# Shaping an antibody against sirohydrochlorin chelatase

The target is sirohydrochlorin chelatase from Leptothrix ochracea: MHGILLFAHGARNPAWANPFHAIAAHMRRCAPAQPVTLAFLELMTPNLADAARELIDAGCQKITVVPLFLGAGGHILNDLPVLVNDLRALYPTIQIEATPAIGQTEAIIHALAETALTLVNTATQPQP

The starting binder is an antibody Fv: VH: DVKLQESGGGSVKLGGSLKLSCVVSGFIVSQRDMSWVRQTPEKRLELVAVIKRDDGKKYYPDNVKGRFTISRDNAENTLYLQMSSLKSEDTALYYCARRWLSKSRLDYWGQGTSVTVSS VL: DIQLTQSPASLAVSLGQRATISCRASQSVYDDDLDSLHWYQHKPGQPPKLLIKYADFLQSGVPARFSGSGSGTDFTLNIHPVEEEDTATYYCQHSLELLYTFGGGTKLEIK

Folding the sequences together gives this model.
Amino acid sequence: MHGILLFAHGARNPAWANPFHAIAAHMRRCAPAQPVTLAFLELMTPNLADAARELIDAGCQKITVVPLFLGAGGHILNDLPVLVNDLRALYPTIQIEATPAIGQTEAIIHALAETALTLVNTATQPQP
Amino acid sequence: DVKLQESGGGSVKLGGSLKLSCVVSGFIVSQRDMSWVRQTPEKRLELVAVIKRDDGKKYYPDNVKGRFTISRDNAENTLYLQMSSLKSEDTALYYCARRWLSKSRLDYWGQGTSVTVSS
Amino acid sequence: DIQLTQSPASLAVSLGQRATISCRASQSVYDDDLDSLHWYQHKPGQPPKLLIKYADFLQSGVPARFSGSGSGTDFTLNIHPVEEEDTATYYCQHSLELLYTFGGGTKLEIK
Repeated sequence: MHGILLFAHGARNPAWANPFHAIAAHMRRCAPAQPVTLAFLELMTPNLADAARELIDAGCQKITVVPLFLGAGGHILNDLPVLVNDLRALYPTIQIEATPAIGQTEAIIHALAETALTLVNTATQPQP
Repeated sequence: DVKLQESGGGSVKLGGSLKLSCVVSGFIVSQRDMSWVRQTPEKRLELVAVIKRDDGKKYYPDNVKGRFTISRDNAENTLYLQMSSLKSEDTALYYCARRWLSKSRLDYWGQGTSVTVSS
Repeated sequence: DIQLTQSPASLAVSLGQRATISCRASQSVYDDDLDSLHWYQHKPGQPPKLLIKYADFLQSGVPARFSGSGSGTDFTLNIHPVEEEDTATYYCQHSLELLYTFGGGTKLEIK
């Protein structure tokens, strides 16, 4: 069984996580047989290790970490491999890999560009 | 489990030298920023050295710069503090500590090793 | 350099009461939506232990009677209710700079 571990930064405001929860919920609807969990780097639960344990307890033998970052700002590019290596050390029999940050994909770049243009057009129109 | 264990403390005369070790387990020593922190007899905590993860750049506050050298050895999974030209104010309990990630808190500390500098 | 001033230097509190410890920074430790200020407990014969991260976030496994507050330059650690096991020295620490510093420490005793 192959688990998906969505990974986001976290923030002080709980509402900051709403779009990430929506992404996870959408994935579960589209692929109900695919275990999906969401974890946070800072300030929110679960953390990466706890989320990985949840997938392993559900029977996953392979875990892919998908970083839900737009860019690879500062320390995040360098810190994620450290966290993934910690997981591999903690669960040596589980195959654990990470993708590039999702915001680096062409599909996301194109979606963001198109949405930004749409929002500009909507924002310049009078509202009722 | 993450563990840090210091050793190499003891009594040394003014102007002497001493090398401290900190054996780590649960992670590879080069994968985290590592620090030496000392507790003085007055119970103050003072950073004395930092070594950055990966590139191994070393940083010292002014009061020990030129006298103390931090280093690490991945093969032994050990952090070191080479102290020289020791002064009475260097008398302290020396801890190694791990920084969780960049610009963040110290999540693990060792038990400490005692250094006494006497005349 | 950022200097951290703790007060009081020592504190004696009756069992079950509230202990309040202050930490003041010489300049703001706020950066990127977080106050880079942390609290540690150092009990005799044990390594220092992280209690509070980023001013007010409780570290996993730390009892809820510990809490932190403050922002910018002024921070507080509260312990309520105080228990016998809380006899220790408490330190604040900033992580805003690579050469980080600690407060002078506050020794807590239970009367």

Binder residues carry HC or LC for the heavy or light chain, target residues have no chain prefix, and numbering runs sequentially along each chain.

The site has a helical side, where hydrophobic V82 and L83 lie between acidic D79 and D86, and a loop side made of R12, L41, E42 and L43. Initially the heavy chain covers the helix, the light chain covers the loops, and both meet at E42. All structures and outcomes here are computed rather than measured, with each effect inferred by comparing predicted interfaces.

## CDR-H1 at the helix

Round 1 makes HC R32N, and the binder is predicted to hold tighter than the starting design. The arginine lies against V82 and pairs with D86, whereas the shorter asparagine only grazes V82. HC R98 now takes over the D86 salt bridge and HC L101 settles onto V82, although HC R53 and HC S102 give up some contacts. Removing the long side chain may let CDR-H3 sit better on the helix. This design becomes the template, the best so far, on which further substitutions are made.

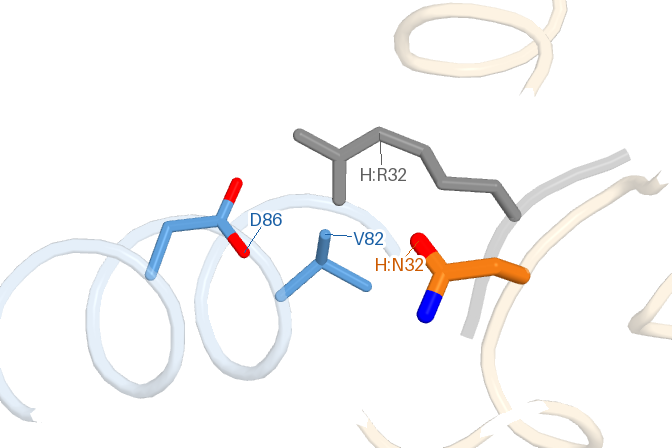
HC R32N near V82 and D86, with the old side chain gray, the new one orange and target residues blue. Each close-up shows one of several predicted models, with close polar atoms joined by dashes; the text goes by what most predictions agree on, which may be fewer bonds.

## CDR-L2 and CDR-H3 at the target loops

Round 2 tries LC F57M in CDR-L2, a predicted regression from the template. The phenylalanine rests on L43 and M44, while methionine keeps only L43. A flexible chain may cover this hydrophobic patch less well than a rigid ring, and the phenylalanine stays.

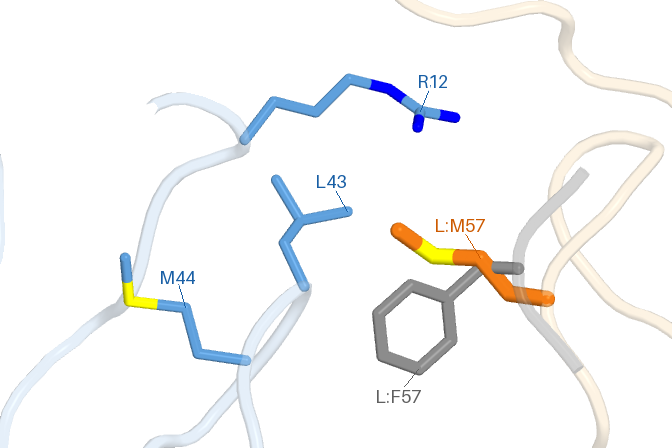
LC F57M with target R12, L43 and M44.

Round 3 tries LC F57I, with essentially no change in expected binding. Isoleucine also keeps only L43, so losing M44 cannot by itself explain the methionine result. HC R53 regains a hydrogen bond to the N78 backbone, which may compensate. The template is unchanged.

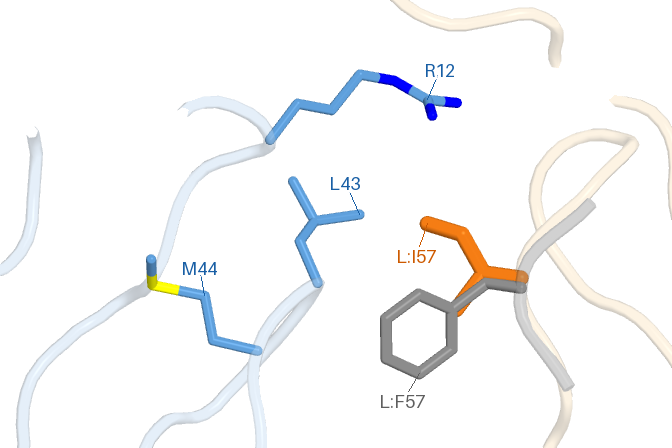
LC F57I with target R12, L43 and M44.

Round 4 combines HC W100F in CDR-H3 with LC F57I, and predicted binding is far looser. In the template, the tryptophan lies against L41 and E42, and LC F57 against L43 and M44. The variant cannot be placed reliably on the target, so there are no new contacts to interpret. The pair is dropped.

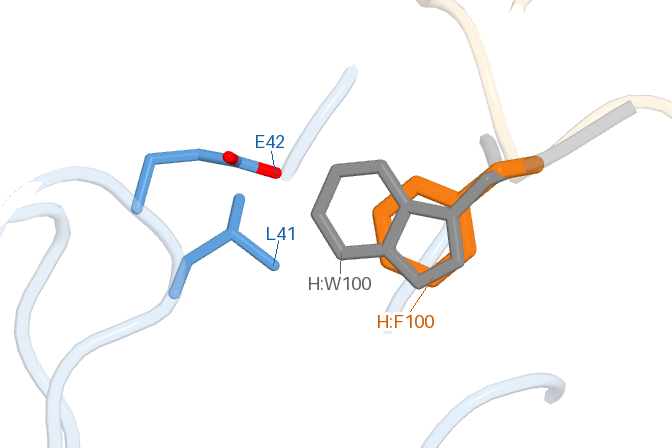
HC W100F beside target L41 and E42.

Round 5 pairs HC W100F with HC R99E, a predicted improvement on the template. The smaller ring contacts L41 and L83 instead of L41 and E42. Meanwhile HC L101 reaches L41, HC K103 meets E42, and the HC G26 backbone hydrogen-bonds to N85. HC position 99 has no stable target contact before or after, so any effect of its charge reversal is probably indirect. Both substitutions enter the template together.

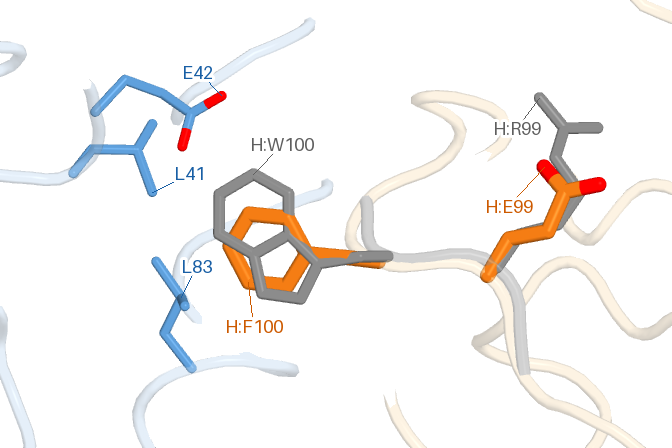
HC R99E and HC W100F with target L41, E42 and L83.

## The CDR-H3 core

Round 6 makes HC F100H, and computed binding shows a large decrease. Histidine gives up the packing on L41 and L83 and only brushes E42. Neighbouring contacts go too: HC L101 with L41, HC K103 with E42, and the hydrogen bond from LC Y54 to E42. A polar ring is probably a poor partner for two leucines, and phenylalanine is retained.

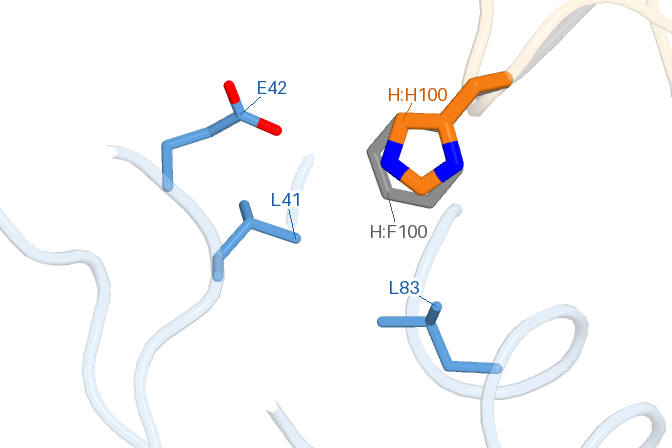
HC F100H among target L41, E42 and L83.

Round 7, HC L101R, is predicted to bind far more loosely than the template. The leucine spans both sides of the site, touching L41, D79, V82 and L83. With arginine, no dependable binding arrangement emerges. Despite the nearby D79, a long charged side chain presumably fits badly on this largely hydrophobic surface.

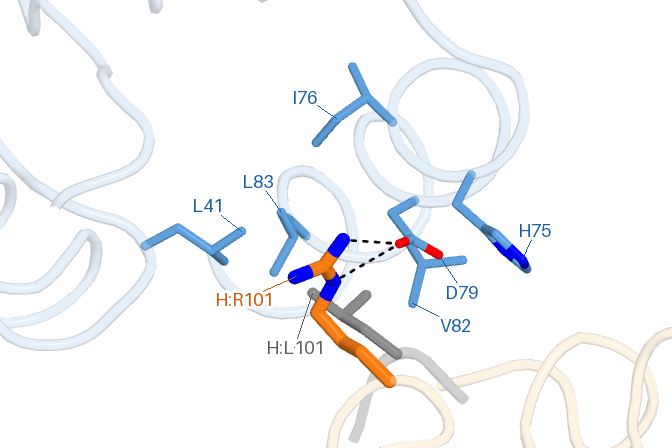
HC L101R with target L41, H75, I76, D79, V82 and L83.

Round 8 tests HC R98T, a severe regression in the prediction. The arginine supplies the salt bridge to D86, and the threonine variant has no well-defined position on the target. Short and neutral, threonine cannot replace that charge pair, which may anchor the loop to the helix. Neither this nor the preceding substitution is kept.

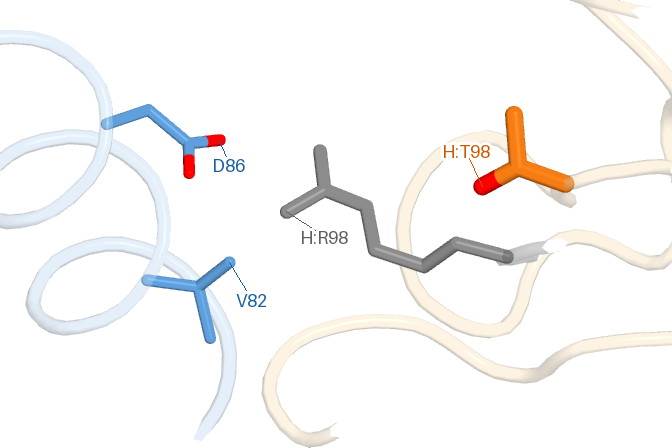
HC R98T near target V82 and D86.

## The CDR-H1 rim and the core

Round 9 introduces HC I28S, with no appreciable change in modelled binding. Isoleucine only skims N85 and serine makes no lasting contact, so there seems little to lose here. The template stands.

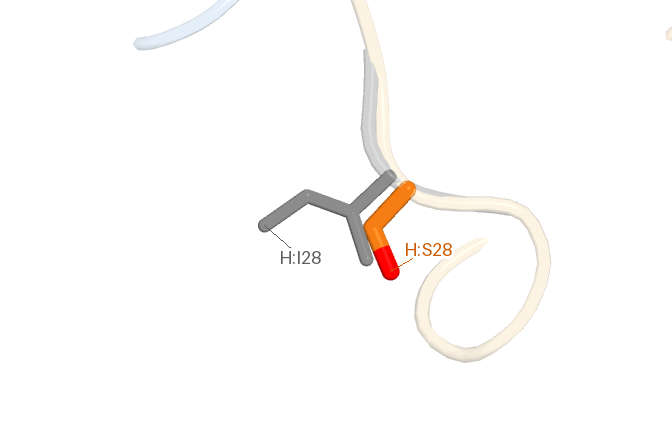
HC I28S, with no target residue near enough to draw.

Round 10 makes HC F27G, and expected binding is on par with the template. The ring lightly touches N85 and D86, and glycine only N85. HC Q31 gains packing on V82, perhaps offsetting lost contacts from HC G26 to N85, HC L101 to L41 and HC K103 to E42. The glycine is not carried forward.

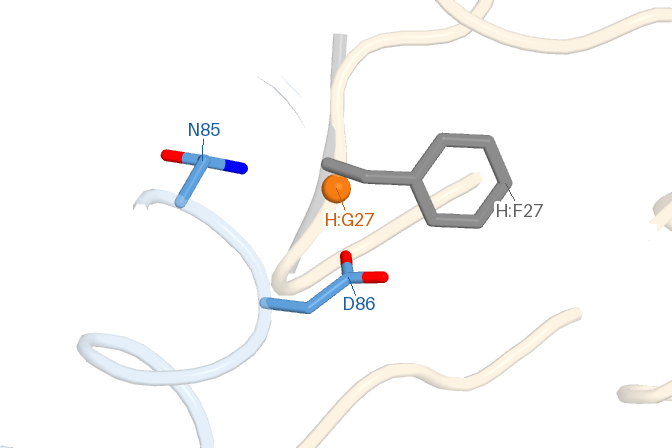
HC F27G beside target N85 and D86.

Round 11 combines HC F27I and HC F100I, a large predicted regression. HC I27 preserves the glancing contacts with N85 and D86, but HC I100 leaves L41 and L83 without finding another partner. E42 also loses its contact with HC K103 and its salt bridge to LC K53. Since HC position 27 tolerates even glycine, losing the ring at HC position 100 is the likelier cause, though the pair does not prove it. Both are discarded.

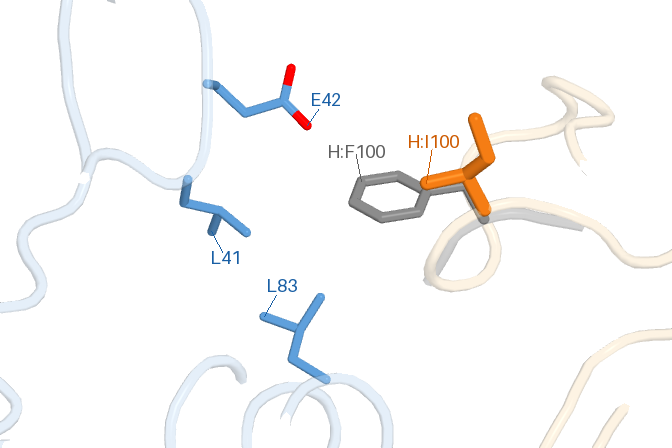
HC F100I with target L41, E42 and L83.

## CDR-H3 around L41 and E42

Round 12 tries HC K103L, and predicted binding decreases. Lysine lies along E42, whereas leucine hardly reaches it. A branched hydrocarbon offers neither lysine's length nor its positive charge, both plausibly useful beside a glutamate.

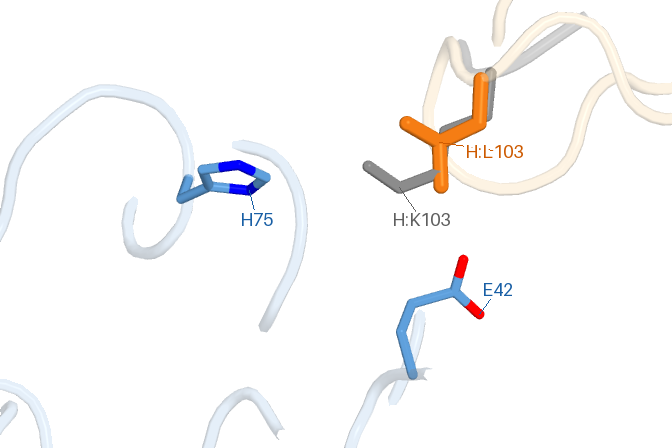
HC K103L near target E42 and H75.

Round 13, HC L101M, is modelled as a looser binder than the template. Methionine retains D79, V82 and L83 but lets go of L41. Hydrophobicity alone seems insufficient, and leucine's forked shape may be what bridges helix and loop.

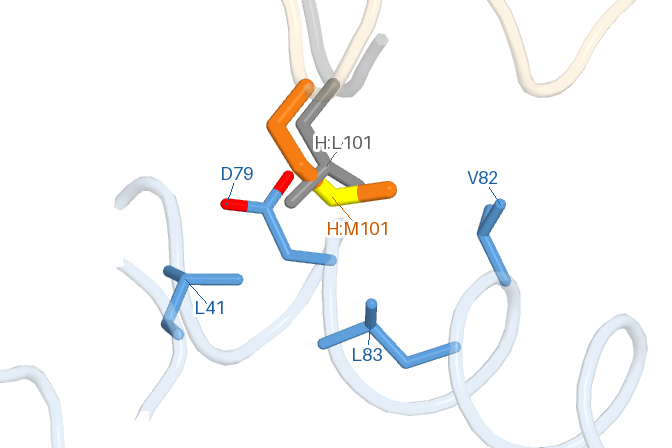
HC L101M with target L41, D79, V82 and L83.

Round 14 makes HC K103S, a computed regression from the template. Serine loses the lysine's contact with E42, which also parts from LC K53 and LC Y54. With both a nonpolar and a small polar replacement faring worse, length or charge probably matters here. The round 5 design remains the template.

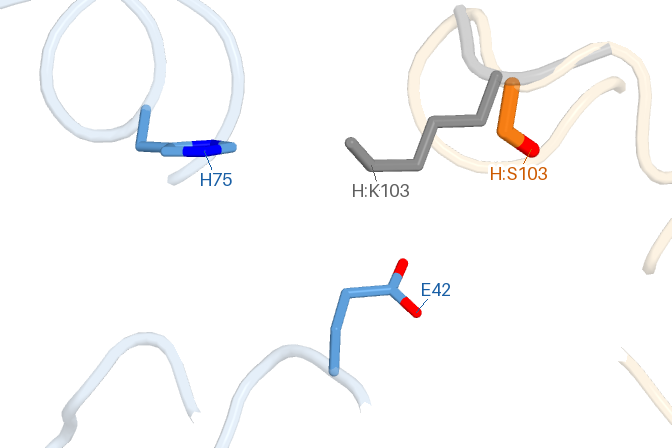
HC K103S near target E42 and H75.

## The flanks at V82, R12 and L43

Round 15 joins HC Q31M in CDR-H1 with LC L34Q in CDR-L1, and the predicted change in binding is negligible. Methionine lies against P81 and V82, where glutamine only grazes V82. LC Q34 keeps the leucine's contact with L43 and adds a hydrogen bond to R12. These added contacts do not explain the flat result, and neither substitution is adopted.

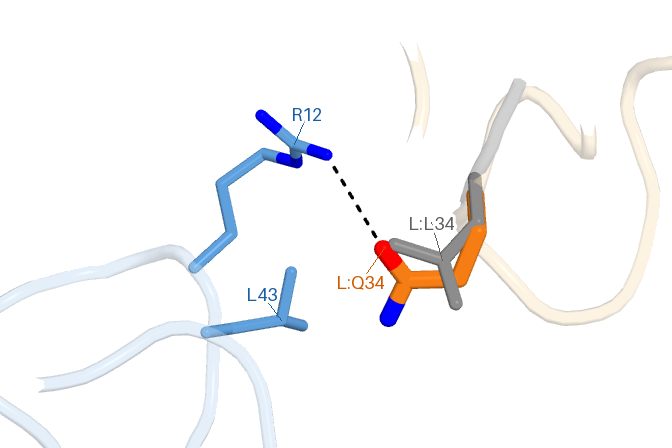
LC L34Q beside target R12 and L43.

Round 16 puts LC F57I on the current template, and the binder is predicted to hold tighter. Isoleucine again keeps L43 and releases M44. This time HC K103 forms a salt bridge with E42, LC K53 trades its own bridge to E42 for packing, and LC L34 meets R12, while HC F100 leaves L41. The benefit may come from this rearrangement around E42. The substitution is kept.

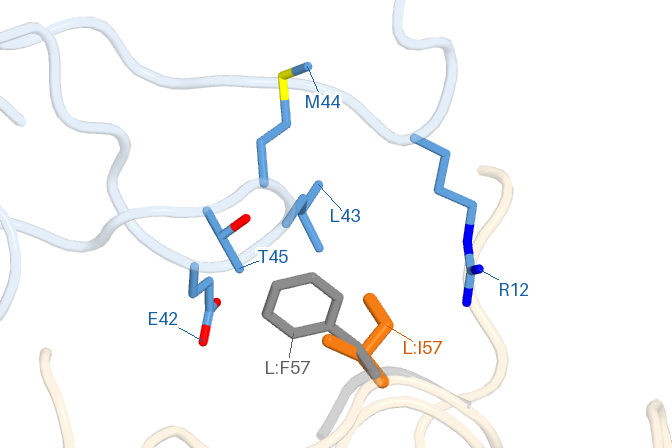
LC F57I with target R12, E42, L43, M44 and T45.

## The whole interface

The best design carries HC R32N, HC R99E, HC W100F and LC F57I: VH: DVKLQESGGGSVKLGGSLKLSCVVSGFIVSQNDMSWVRQTPEKRLELVAVIKRDDGKKYYPDNVKGRFTISRDNAENTLYLQMSSLKSEDTALYYCAREFLSKSRLDYWGQGTSVTVSS VL: DIQLTQSPASLAVSLGQRATISCRASQSVYDDDLDSLHWYQHKPGQPPKLLIKYADILQSGVPARFSGSGSGTDFTLNIHPVEEEDTATYYCQHSLELLYTFGGGTKLEIK

Its interface is confidently modelled, and its predicted binding is far better than at the start. It differs from the poorly performing round 4 variant only by HC R99E, so in this background a residue without steady target contact matters greatly, perhaps by shaping CDR-H3.

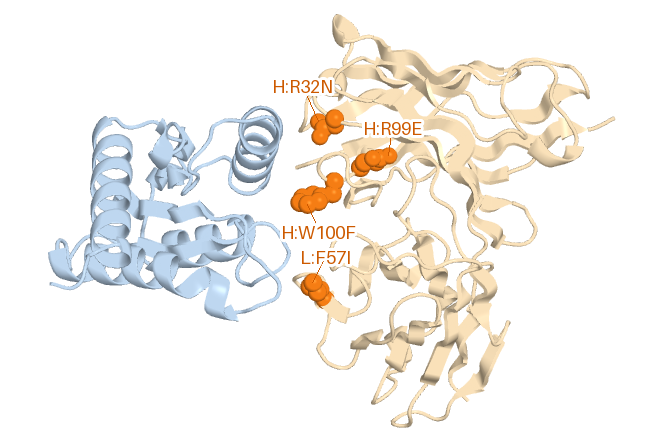
The final complex, with the target pale blue, the binder pale orange and side chains that differ from the start as orange spheres.

The predictions favor a hydrophobic CDR-H3 center, with leucine at HC 101 spanning L41 and the helix, and phenylalanine at HC 100 accompanied by HC E99. Around it they favor complementary charges: HC R98 against D86, HC K103 against E42 and, though never varied, HC R53 against D79, HC R105 against E42 and LC D56 against R12. Asparagine is preferred to arginine at HC 32, and isoleucine at LC 57 helps once the CDR-H3 substitutions are present. HC 27 and HC 28 appear tolerant of small side chains.

The predictions argue against histidine and probably isoleucine at HC 100, arginine or methionine at HC 101, methionine at LC 57, and shorter, neutral replacements for the basic side chains at HC 98 and HC 103.